User: The target is bacterial phosphopantetheine adenylyltransferase: MKRAVYAGSFDPVTNGHLWMIREAVELFDELVVAVGVNPDKHCTFTVEERIEMLNAVTQGFNKLKVDVFSNQFLVNYAQSVDANYIVRGIRTASDYEYERTMRYINTDLHPDITTIFLLPPREYAEVSSTMVKGLVGPRGWETVIRQYVPDPVYRKLMAMYTLAGS
The starting binder is this nanobody: QVQLVESGGGSAQPGGSLRLSCAVSGSNIRTIYAGWFRQAPGKQRELVARILPVVGTTNYADSVKGRFTISRDNGWNTVYLQSNSLKPEDSAVYYCNVKGFYIRSFEEFDYWGQGTQVTVSS

The two are predicted to dock like this:
């Protein structure tokens, strides 16, 4: 039985994250999608909002749980939920350098936990929470962001920025 | 399996205080969703307060904000609702609720307490 953790800030969850989730659900028997909380970082959405959006976009997946962790190494968290695998996405060379360094630290802490790297297809390689947030505002942004976020996230963004007025 | 034992209900005068407790066994209170709901006769059960796993962020119904405080004690594995400045409209059966999943089986749980009555004199 193979259980994996896919961790991130998910601020908000994007189609890039959703692709990773769909692939991980196919590769492993069980998946924990873990929201990492860093109290020292500013986030656009509260932890509650990020969990709500994740739950909405992962409805209907069997053997997937959304969880939260803070103030610990990811590999320690993975051990705490009986996961022997960590899944990470790599989109750029700088992603690789960071993830390679973290892989070595994780092996030192828990050598039985394996990190699996996935390369998203080209259409998701540029999709990130930061890119999505940066697209909000200019005239016509509503049409542009539809292709980068799942429908529950799109509706949240529309409610947040359209109902706040002009 | 997860079990809940609620306590601390009873009668109070307007402006008084009660502390509700929900002792949890079979799971770690730090790693699960925990909360208090209430139901007055003839009404639907409504959220009163909840506390998020790990970070412990709290959320309150508007009707109790500033008067009620939810907290947890990881050592006693217990969730508390400190209910201050009680009003007659706070009279209801209060239910503890916990949600999470069992790590070994990967199965979800969603358990409710038996309910404890809070009665505030009119």
């Amino acid at each position: 039985m193979k259980r994996a953790v896919y961790a991130g800030s998910f601020d908000p969850v994007t189609n890039g994250h959703l692709w990773m989730i769909r692939e991980a659900v196919e590769l492993f028997d069980e998946l924990v999608v873990a929201v990492g909380v860093n109290p020292d970082k500013h986030c656009t959405f509260t932890v509650e909002e990020r969990i709500e959006m994740l739950n909405a976009v992962t409805q209907g997946f069997n053997k997937l749980k959304v969880d939260v962790f803070s103030n610990q190494f990811l590999v320690n968290y993975a051990q705490s939920v009986d996961a022997n695998y960590i899944v990470r996405g790599i989109r750029t060379a700088s992603d690789y350098e960071y993830e390679r360094t973290m892989r070595y630290i994780n092996t030192d802490l828990h050598p039985d936990i394996t990190t699996i790297f996935l390369l998203p297809p080209r259409e998701y390689a540029e999709v990130s929470s930061t890119m999505v947030k940066g697209l909000v505002g200019p005239r016509g942004w509503e049409t542009v962001i539809r292709q980068y976020v799942p429908d529950p996230v799109y509706r949240k963004l529309m409610a947040m920025y359209t109902l706040a007025g002009s | 399996q997860v079990q809940l034992v609620e306590s601390g209900g009873g009668s109070a005068q307007p402006g008084g205080s009660l502390r509700l407790s929900c002792a949890v066994s079979g799971s770690n209170i730090r790693t699960i969703y925990a909360g208090w709901f209430r139901q007055a006769p003839g009404k639907q059960r409504e959220l009163v307060a909840r506390i998020l796993p790990v970070v412990g962020t709290t959320n309150y119904a508007d009707s109790v904000k500033g008067r009620f405080t939810i907290s947890r004690d990881n050592g006693w594995n217990t969730v508390y609702l400190q209910s201050n400045s009680l009003k007659p409209e706070d009279s209801a059966v209060y239910y503890c609720n916990v949600k999470g999943f069992y790590i070994r089986s990967f199965e979800e749980f969603d358990y409710w307490g038996q309910g404890t009555q809070v009665t505030v004199s009119s």
How does it sit?

Expert: Its CDR2 loop meets a helix at target E48 and strand residues including target V37, V68 and F69. CDR3 lies across the strands around target R3, V32 and K65. All structures and outcomes here are computed predictions, not laboratory measurements. Numbering is sequential along each chain, not an antibody scheme, and residues are the binder's unless marked as the target's. Each step builds on the best design so far, the parent sequence.

User: F101 rests against target K65. Would F101W strengthen binding?

Expert: No, predicted binding weakens, so the parent sequence stays. The variant has no reliable placement, which leaves the cause unclear.

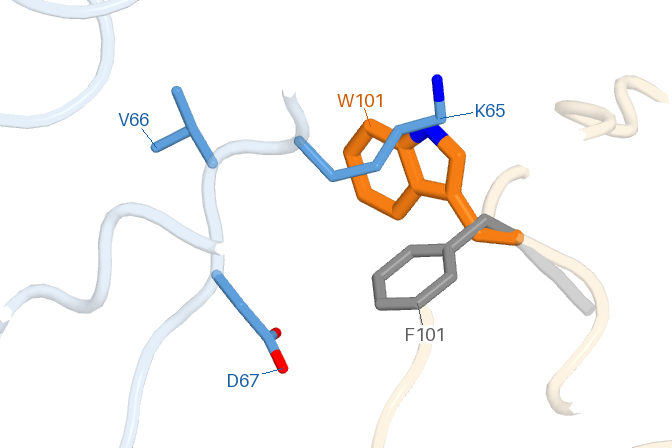
F101W overlaid on the parent pose near target K65, V66 and D67, with the old side chain gray, the new orange and target residues blue. Dashes in these pictures mark polar contacts in a single prediction; a bond that most other predictions lack is treated as absent in the text.

User: L52 meets target E48, R104 grazes target R3 and D82, and F106 covers target R3, E30, V32 and K63 through K65. Which way do L52E, R104G and F106N push binding?

Expert: Downward in the prediction, with no dependable pose. Glutamate may repel target E48, and asparagine may cover the strands poorly, but neither effect is isolated.

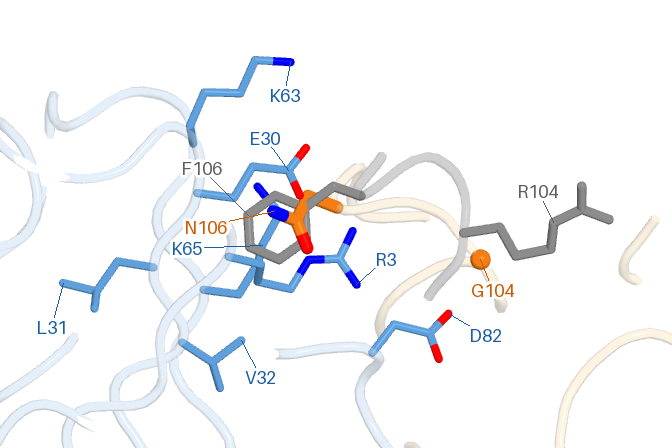
F106N and R104G overlaid on the parent pose near target R3, V32 and D82.

User: V55 touches target V37, T57 brushes target E48, and F106 covers the strands. Do V55Y, T57N and F106Y reduce the binder's hold?

Expert: Yes, the predicted hold is reduced, and placement becomes uncertain. Either tyrosine might crowd its site, though no single mutation can be blamed.

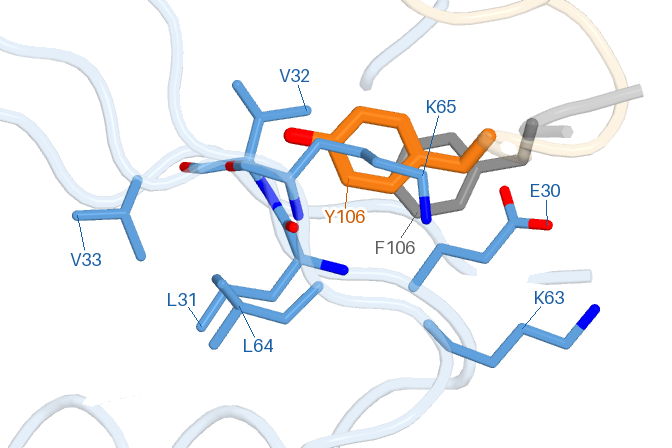
F106Y overlaid on the parent pose near target E30, V32 and K65.

User: V54 lies against target V68, F69 and S70. Would V54A make binding stronger?

Expert: No, it is expected to weaken, and no clear pose emerges. Alanine probably gives up nonpolar contact that this parent sequence needs.

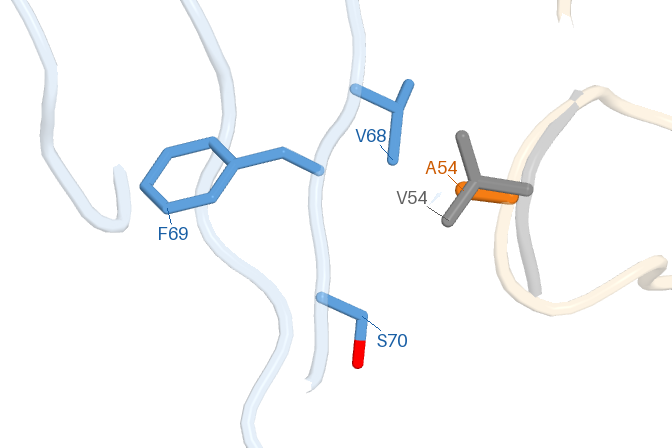
V54A overlaid on the parent pose near target V68, F69 and S70.

User: L52 meets target E48, S105 skims target E30, and F106 sits over target V32 and its neighbors. Where do L52N, S105T and F106L take binding?

Expert: Downward, as modelled, without a trustworthy pose. Losing the aromatic ring or making position 52 polar could each cost packing.

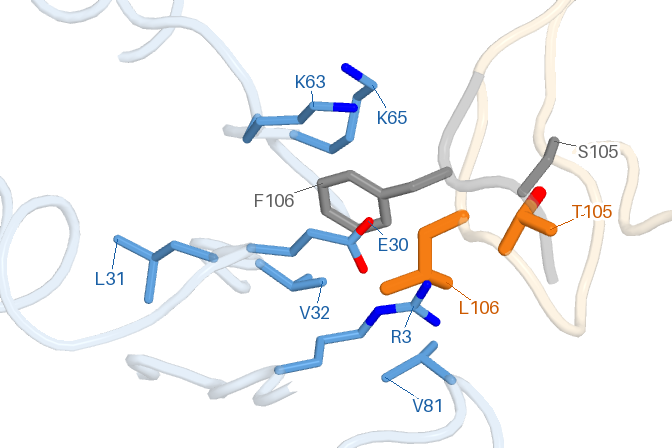
F106L and S105T overlaid on the parent pose near target R3, E30 and V32.

User: Does L52I alone, at that contact with target E48, loosen the hold?

Expert: No, the predicted hold becomes firmer, and L52I joins the parent sequence. I52 touches target V47 as well as E48, although E108 loses its salt bridge to target K65. Isoleucine branches closer to the backbone, which may fit this helix better.

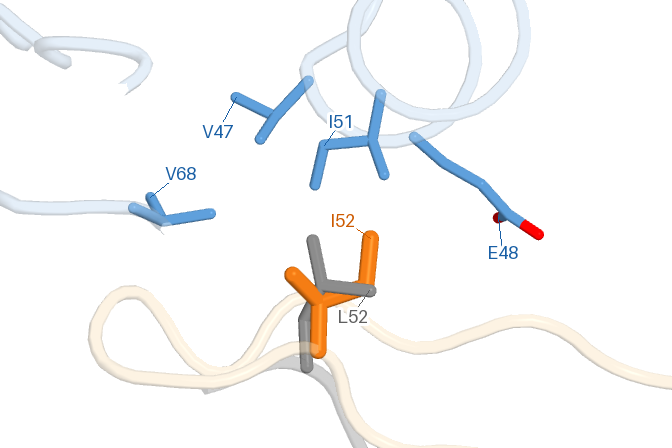
L52I beside target V47, E48, I51 and V68.

User: Y33 grazes target I51, and F106 still covers the strands. Would Y33H with F106I strengthen binding?

Expert: No, predicted binding weakens greatly, with no reliable placement. Isoleucine may be a poor substitute for a flat ring, but Y33H could also contribute.

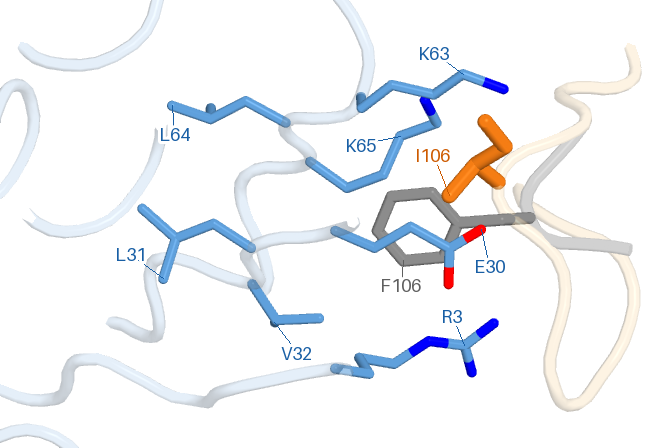
F106I overlaid on the parent pose near target R3, V32 and K65.

User: N59 hydrogen-bonds to target E48, and S105 lightly touches target E30. In which direction do N59H and S105R push binding?

Expert: Sharply downward in the prediction, leaving the pose uncertain. Histidine may fail to reproduce the hydrogen bond, or arginine may be too bulky despite the nearby acid.

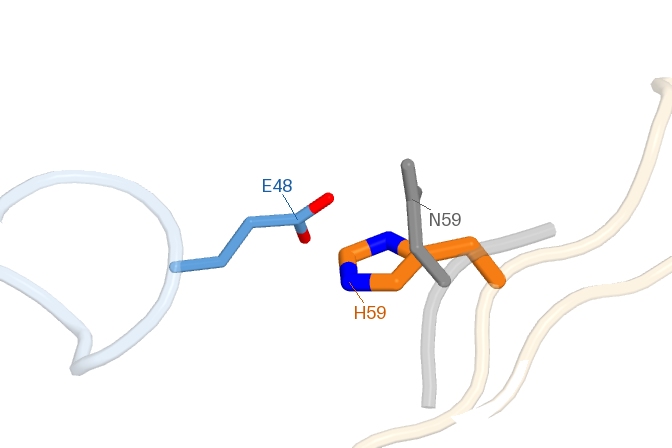
N59H beside target E48.

User: E108 leans on target K65. Does E108P reduce the hold?

Expert: Yes, the computed hold is greatly reduced, with no dependable pose. Proline removes the charge and the backbone NH and restricts the chain, so it may distort CDR3.

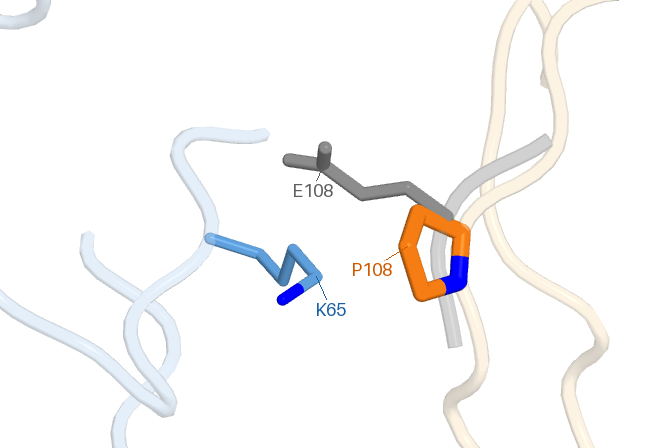
E108P overlaid on the parent pose near target K65.

User: Y33 brushes target I51, F101 meets target K65, and F106 spans the strands. Would Y33L, F101P and F106Y improve binding?

Expert: No, it is predicted to be much weaker, and placement is unresolved. Proline might bend CDR3 unfavorably, or the added hydroxyl might fit poorly, but the mutations cannot be separated.

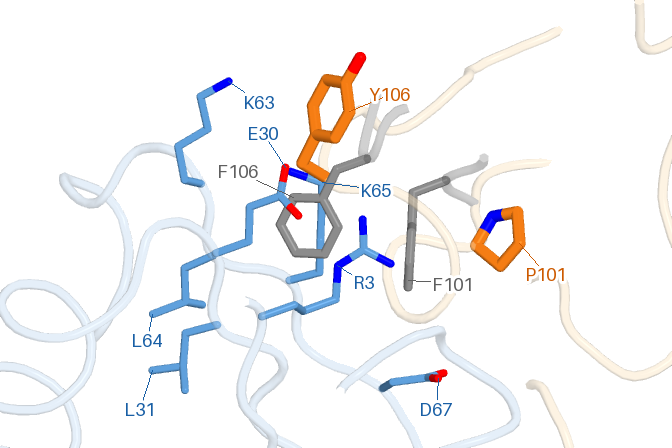
F106Y and F101P overlaid on the parent pose near target E30, K65 and D67.

User: F101 contacts target K65, while R104 only just reaches target R3 and D82. Which way do F101W and R104K move binding?

Expert: Strongly upward, as modelled, and both enter the parent sequence. W101 lies against target V32, K65 and V81, and K104 forms a salt bridge with target D82. Broader nonpolar coverage and charge pairing plausibly help. Since F101W alone sets the starting design back, its effect seems to depend on K104, I52 or both.

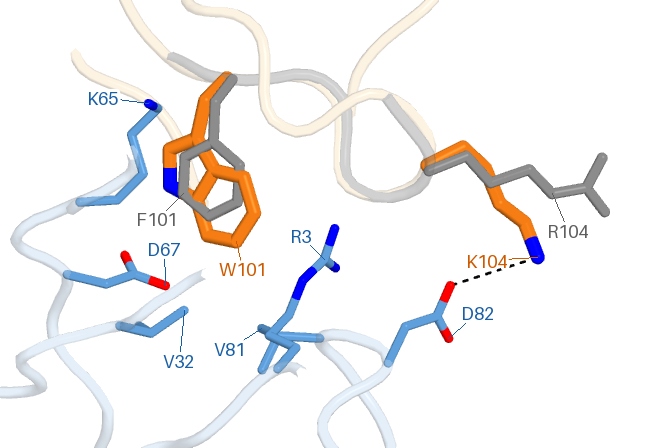
F101W and R104K beside target V32, K65, V81 and D82.

User: P53 skims target V68, and W101 covers target V32, K65 and V81. Do P53L and W101F weaken the hold?

Expert: Yes, the predicted hold drops steeply. The binder shifts: F101 meets target M160, L53 has no stable contact, and V54 and V55 lose target V68 and V47, respectively. Proline's rigidity, tryptophan's breadth or both may keep the parent sequence seated.

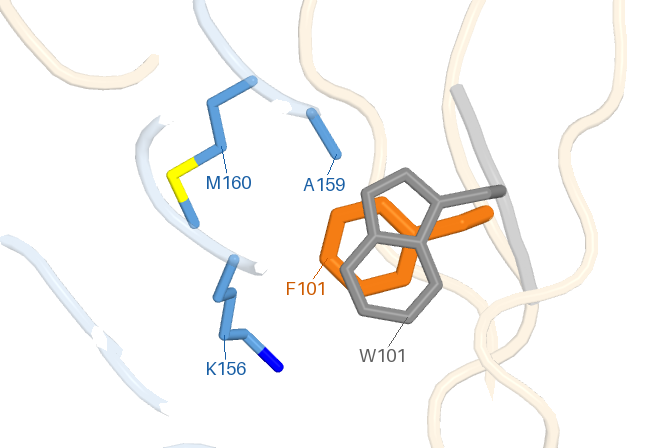
W101F near target K156, A159 and M160, with the parent binder overlaid on the new pose.

User: I52 touches target V47 and E48, and E108 touches target K65. Would I52H with E108D bind more strongly?

Expert: No, predicted binding stays about the same, so neither is kept. H52 only grazes the target and CDR2 loses some packing. However, D108 forms a salt bridge with target K65, and R30 in CDR1 engages target D67, V68 and V81. Gains and losses may cancel.

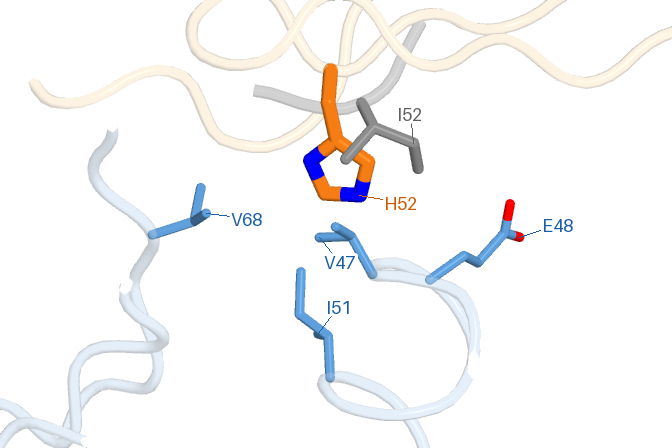
I52H beside target V47, E48, I51 and V68.

User: I103 rests on target V81 and D82, with a backbone hydrogen bond to target R3. Where does I103L send binding?

Expert: Downward, by prediction. L103 keeps the same contacts, so they do not explain the drop.

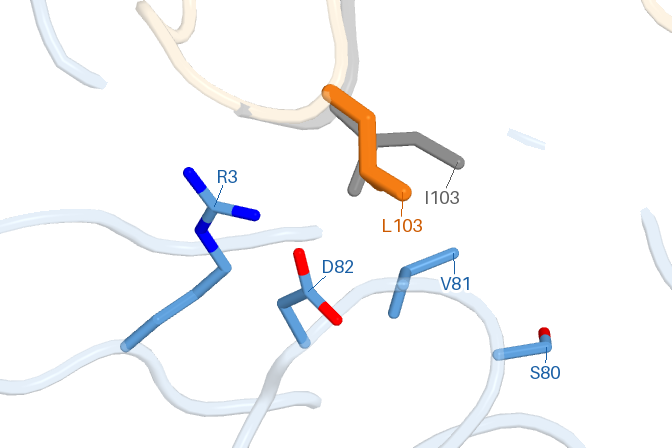
I103L beside target R3, S80, V81 and D82.

User: V54 meets target V68 through S70, T57 has no regular partner, and I103 meets target R3, V81 and D82. Do V54A, T57V and I103R reduce the hold?

Expert: No, the modelled hold becomes firmer, and all three are carried forward. R103 keeps the backbone bond to target R3, bonds to the backbone of target S80 and forms a salt bridge with target D82. A54 retains only target V68, and V55 loses target V47, which V57 brushes. R30 pairs with target D67, bonds to the backbone of target V68 and touches target V81. These polar links may outweigh the lost packing, though no mutation earns the credit alone.

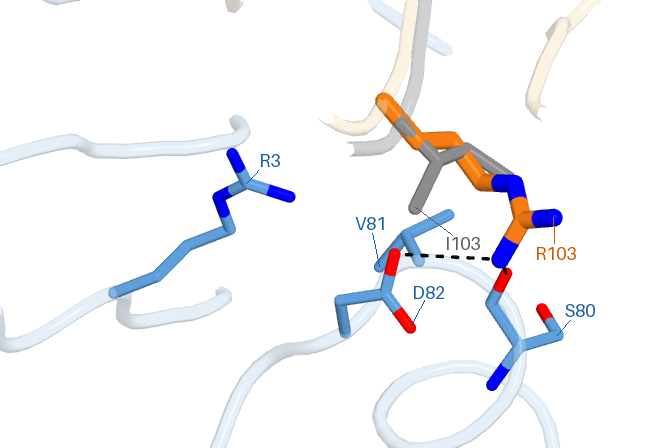
I103R beside target R3, S80, V81 and D82.

User: I52 still sits against target V47 and E48. Would reverting it with I52L strengthen binding?

Expert: No, predicted binding becomes far weaker. L52 touches the same residues, but R30 loses its contacts, even as R103 pairs with target D67 and E108 with target K65. Side-chain shape here may influence how the other loops settle.

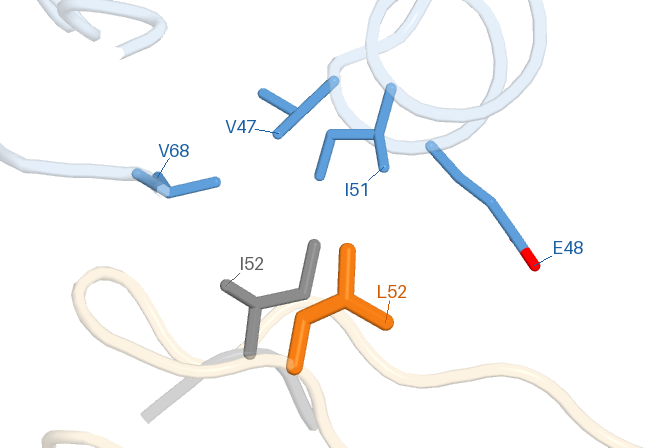
I52L beside target V47, E48, I51 and V68.

User: W101 covers target V32, K65, D67 and V81, R103 links to target R3, S80 and D82, and E108 meets target K65. Which way do W101F, R103L and E108D push binding?

Expert: Predicted binding hardly moves, and the parent sequence stays. F101 keeps target K65 and D67, while L103 keeps the bond to target R3 and touches target V81. D108 adds a salt bridge to target K65, perhaps offsetting the lost contacts.

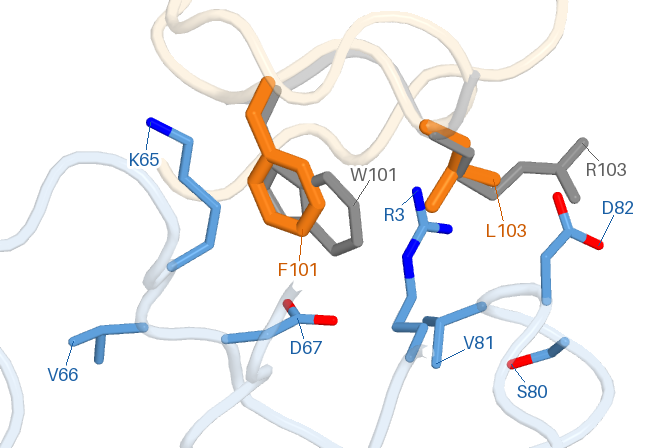
W101F and R103L beside target R3, K65, D67 and V81.

User: R50 forms a salt bridge with target E48, and I52 contacts target V47 and E48. Do R50E and I52V loosen the hold?

Expert: Yes, the expected hold is reduced. E50 has no lasting contact, V52 reaches only target E48, Y33 loses target E48 and I51, and V55 loses target F69. Reversing the charge beside an acid probably hurts, and valine may be too short.

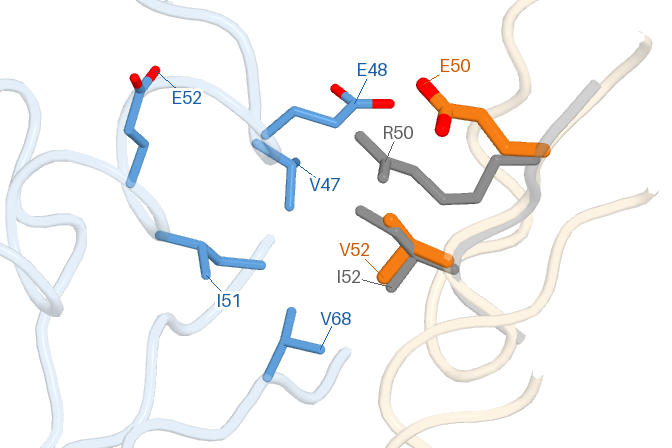
I52V and R50E beside target V47, E48 and I51.

User: Which design comes out best overall?

Expert: The one carrying L52I, V54A, T57V, F101W, I103R and R104K: QVQLVESGGGSAQPGGSLRLSCAVSGSNIRTIYAGWFRQAPGKQRELVARIIPAVGVTNYADSVKGRFTISRDNGWNTVYLQSNSLKPEDSAVYYCNVKGWYRKSFEEFDYWGQGTQVTVSS
It is predicted to bind far better than the start, with a confidently modelled interface.

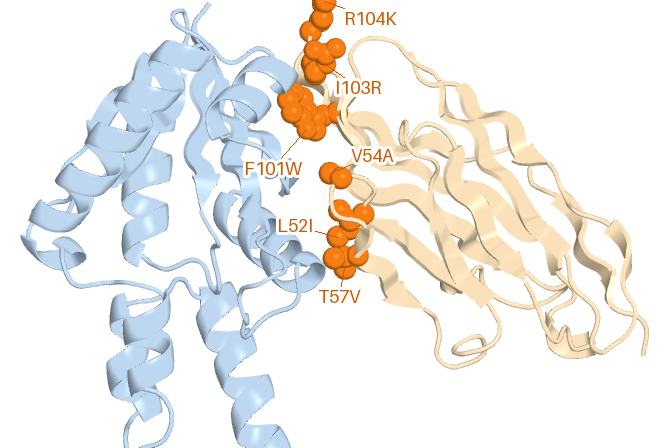
The whole final complex, with the target pale blue, the binder pale orange and side chains that differ from the start as orange spheres.

User: What does this target want from a binder?

Expert: At the helix, the predictions favor isoleucine over leucine at 52, against target V47, with positive R50 and hydrogen-bonding N59 around target E48. Y33 and V55 add packing nearby.

Across the strands, they favor aromatic side chains at 101 and 106, over target V32 and K65. Tryptophan at 101 depends on its neighbors, and every variant replacing F106 fares worse, although none changes it alone. They also favor complementary charges: R30 at target D67, a basic residue at 103 or 104 near target D82, and an acid at 108 beside target K65.

The predictions argue against proline at 108 and, less directly, against proline at 101, acids facing target E48, or replacing P53 or N59. They favor judging mutations in context, since F101W and V54A each lose alone yet both belong to the best design.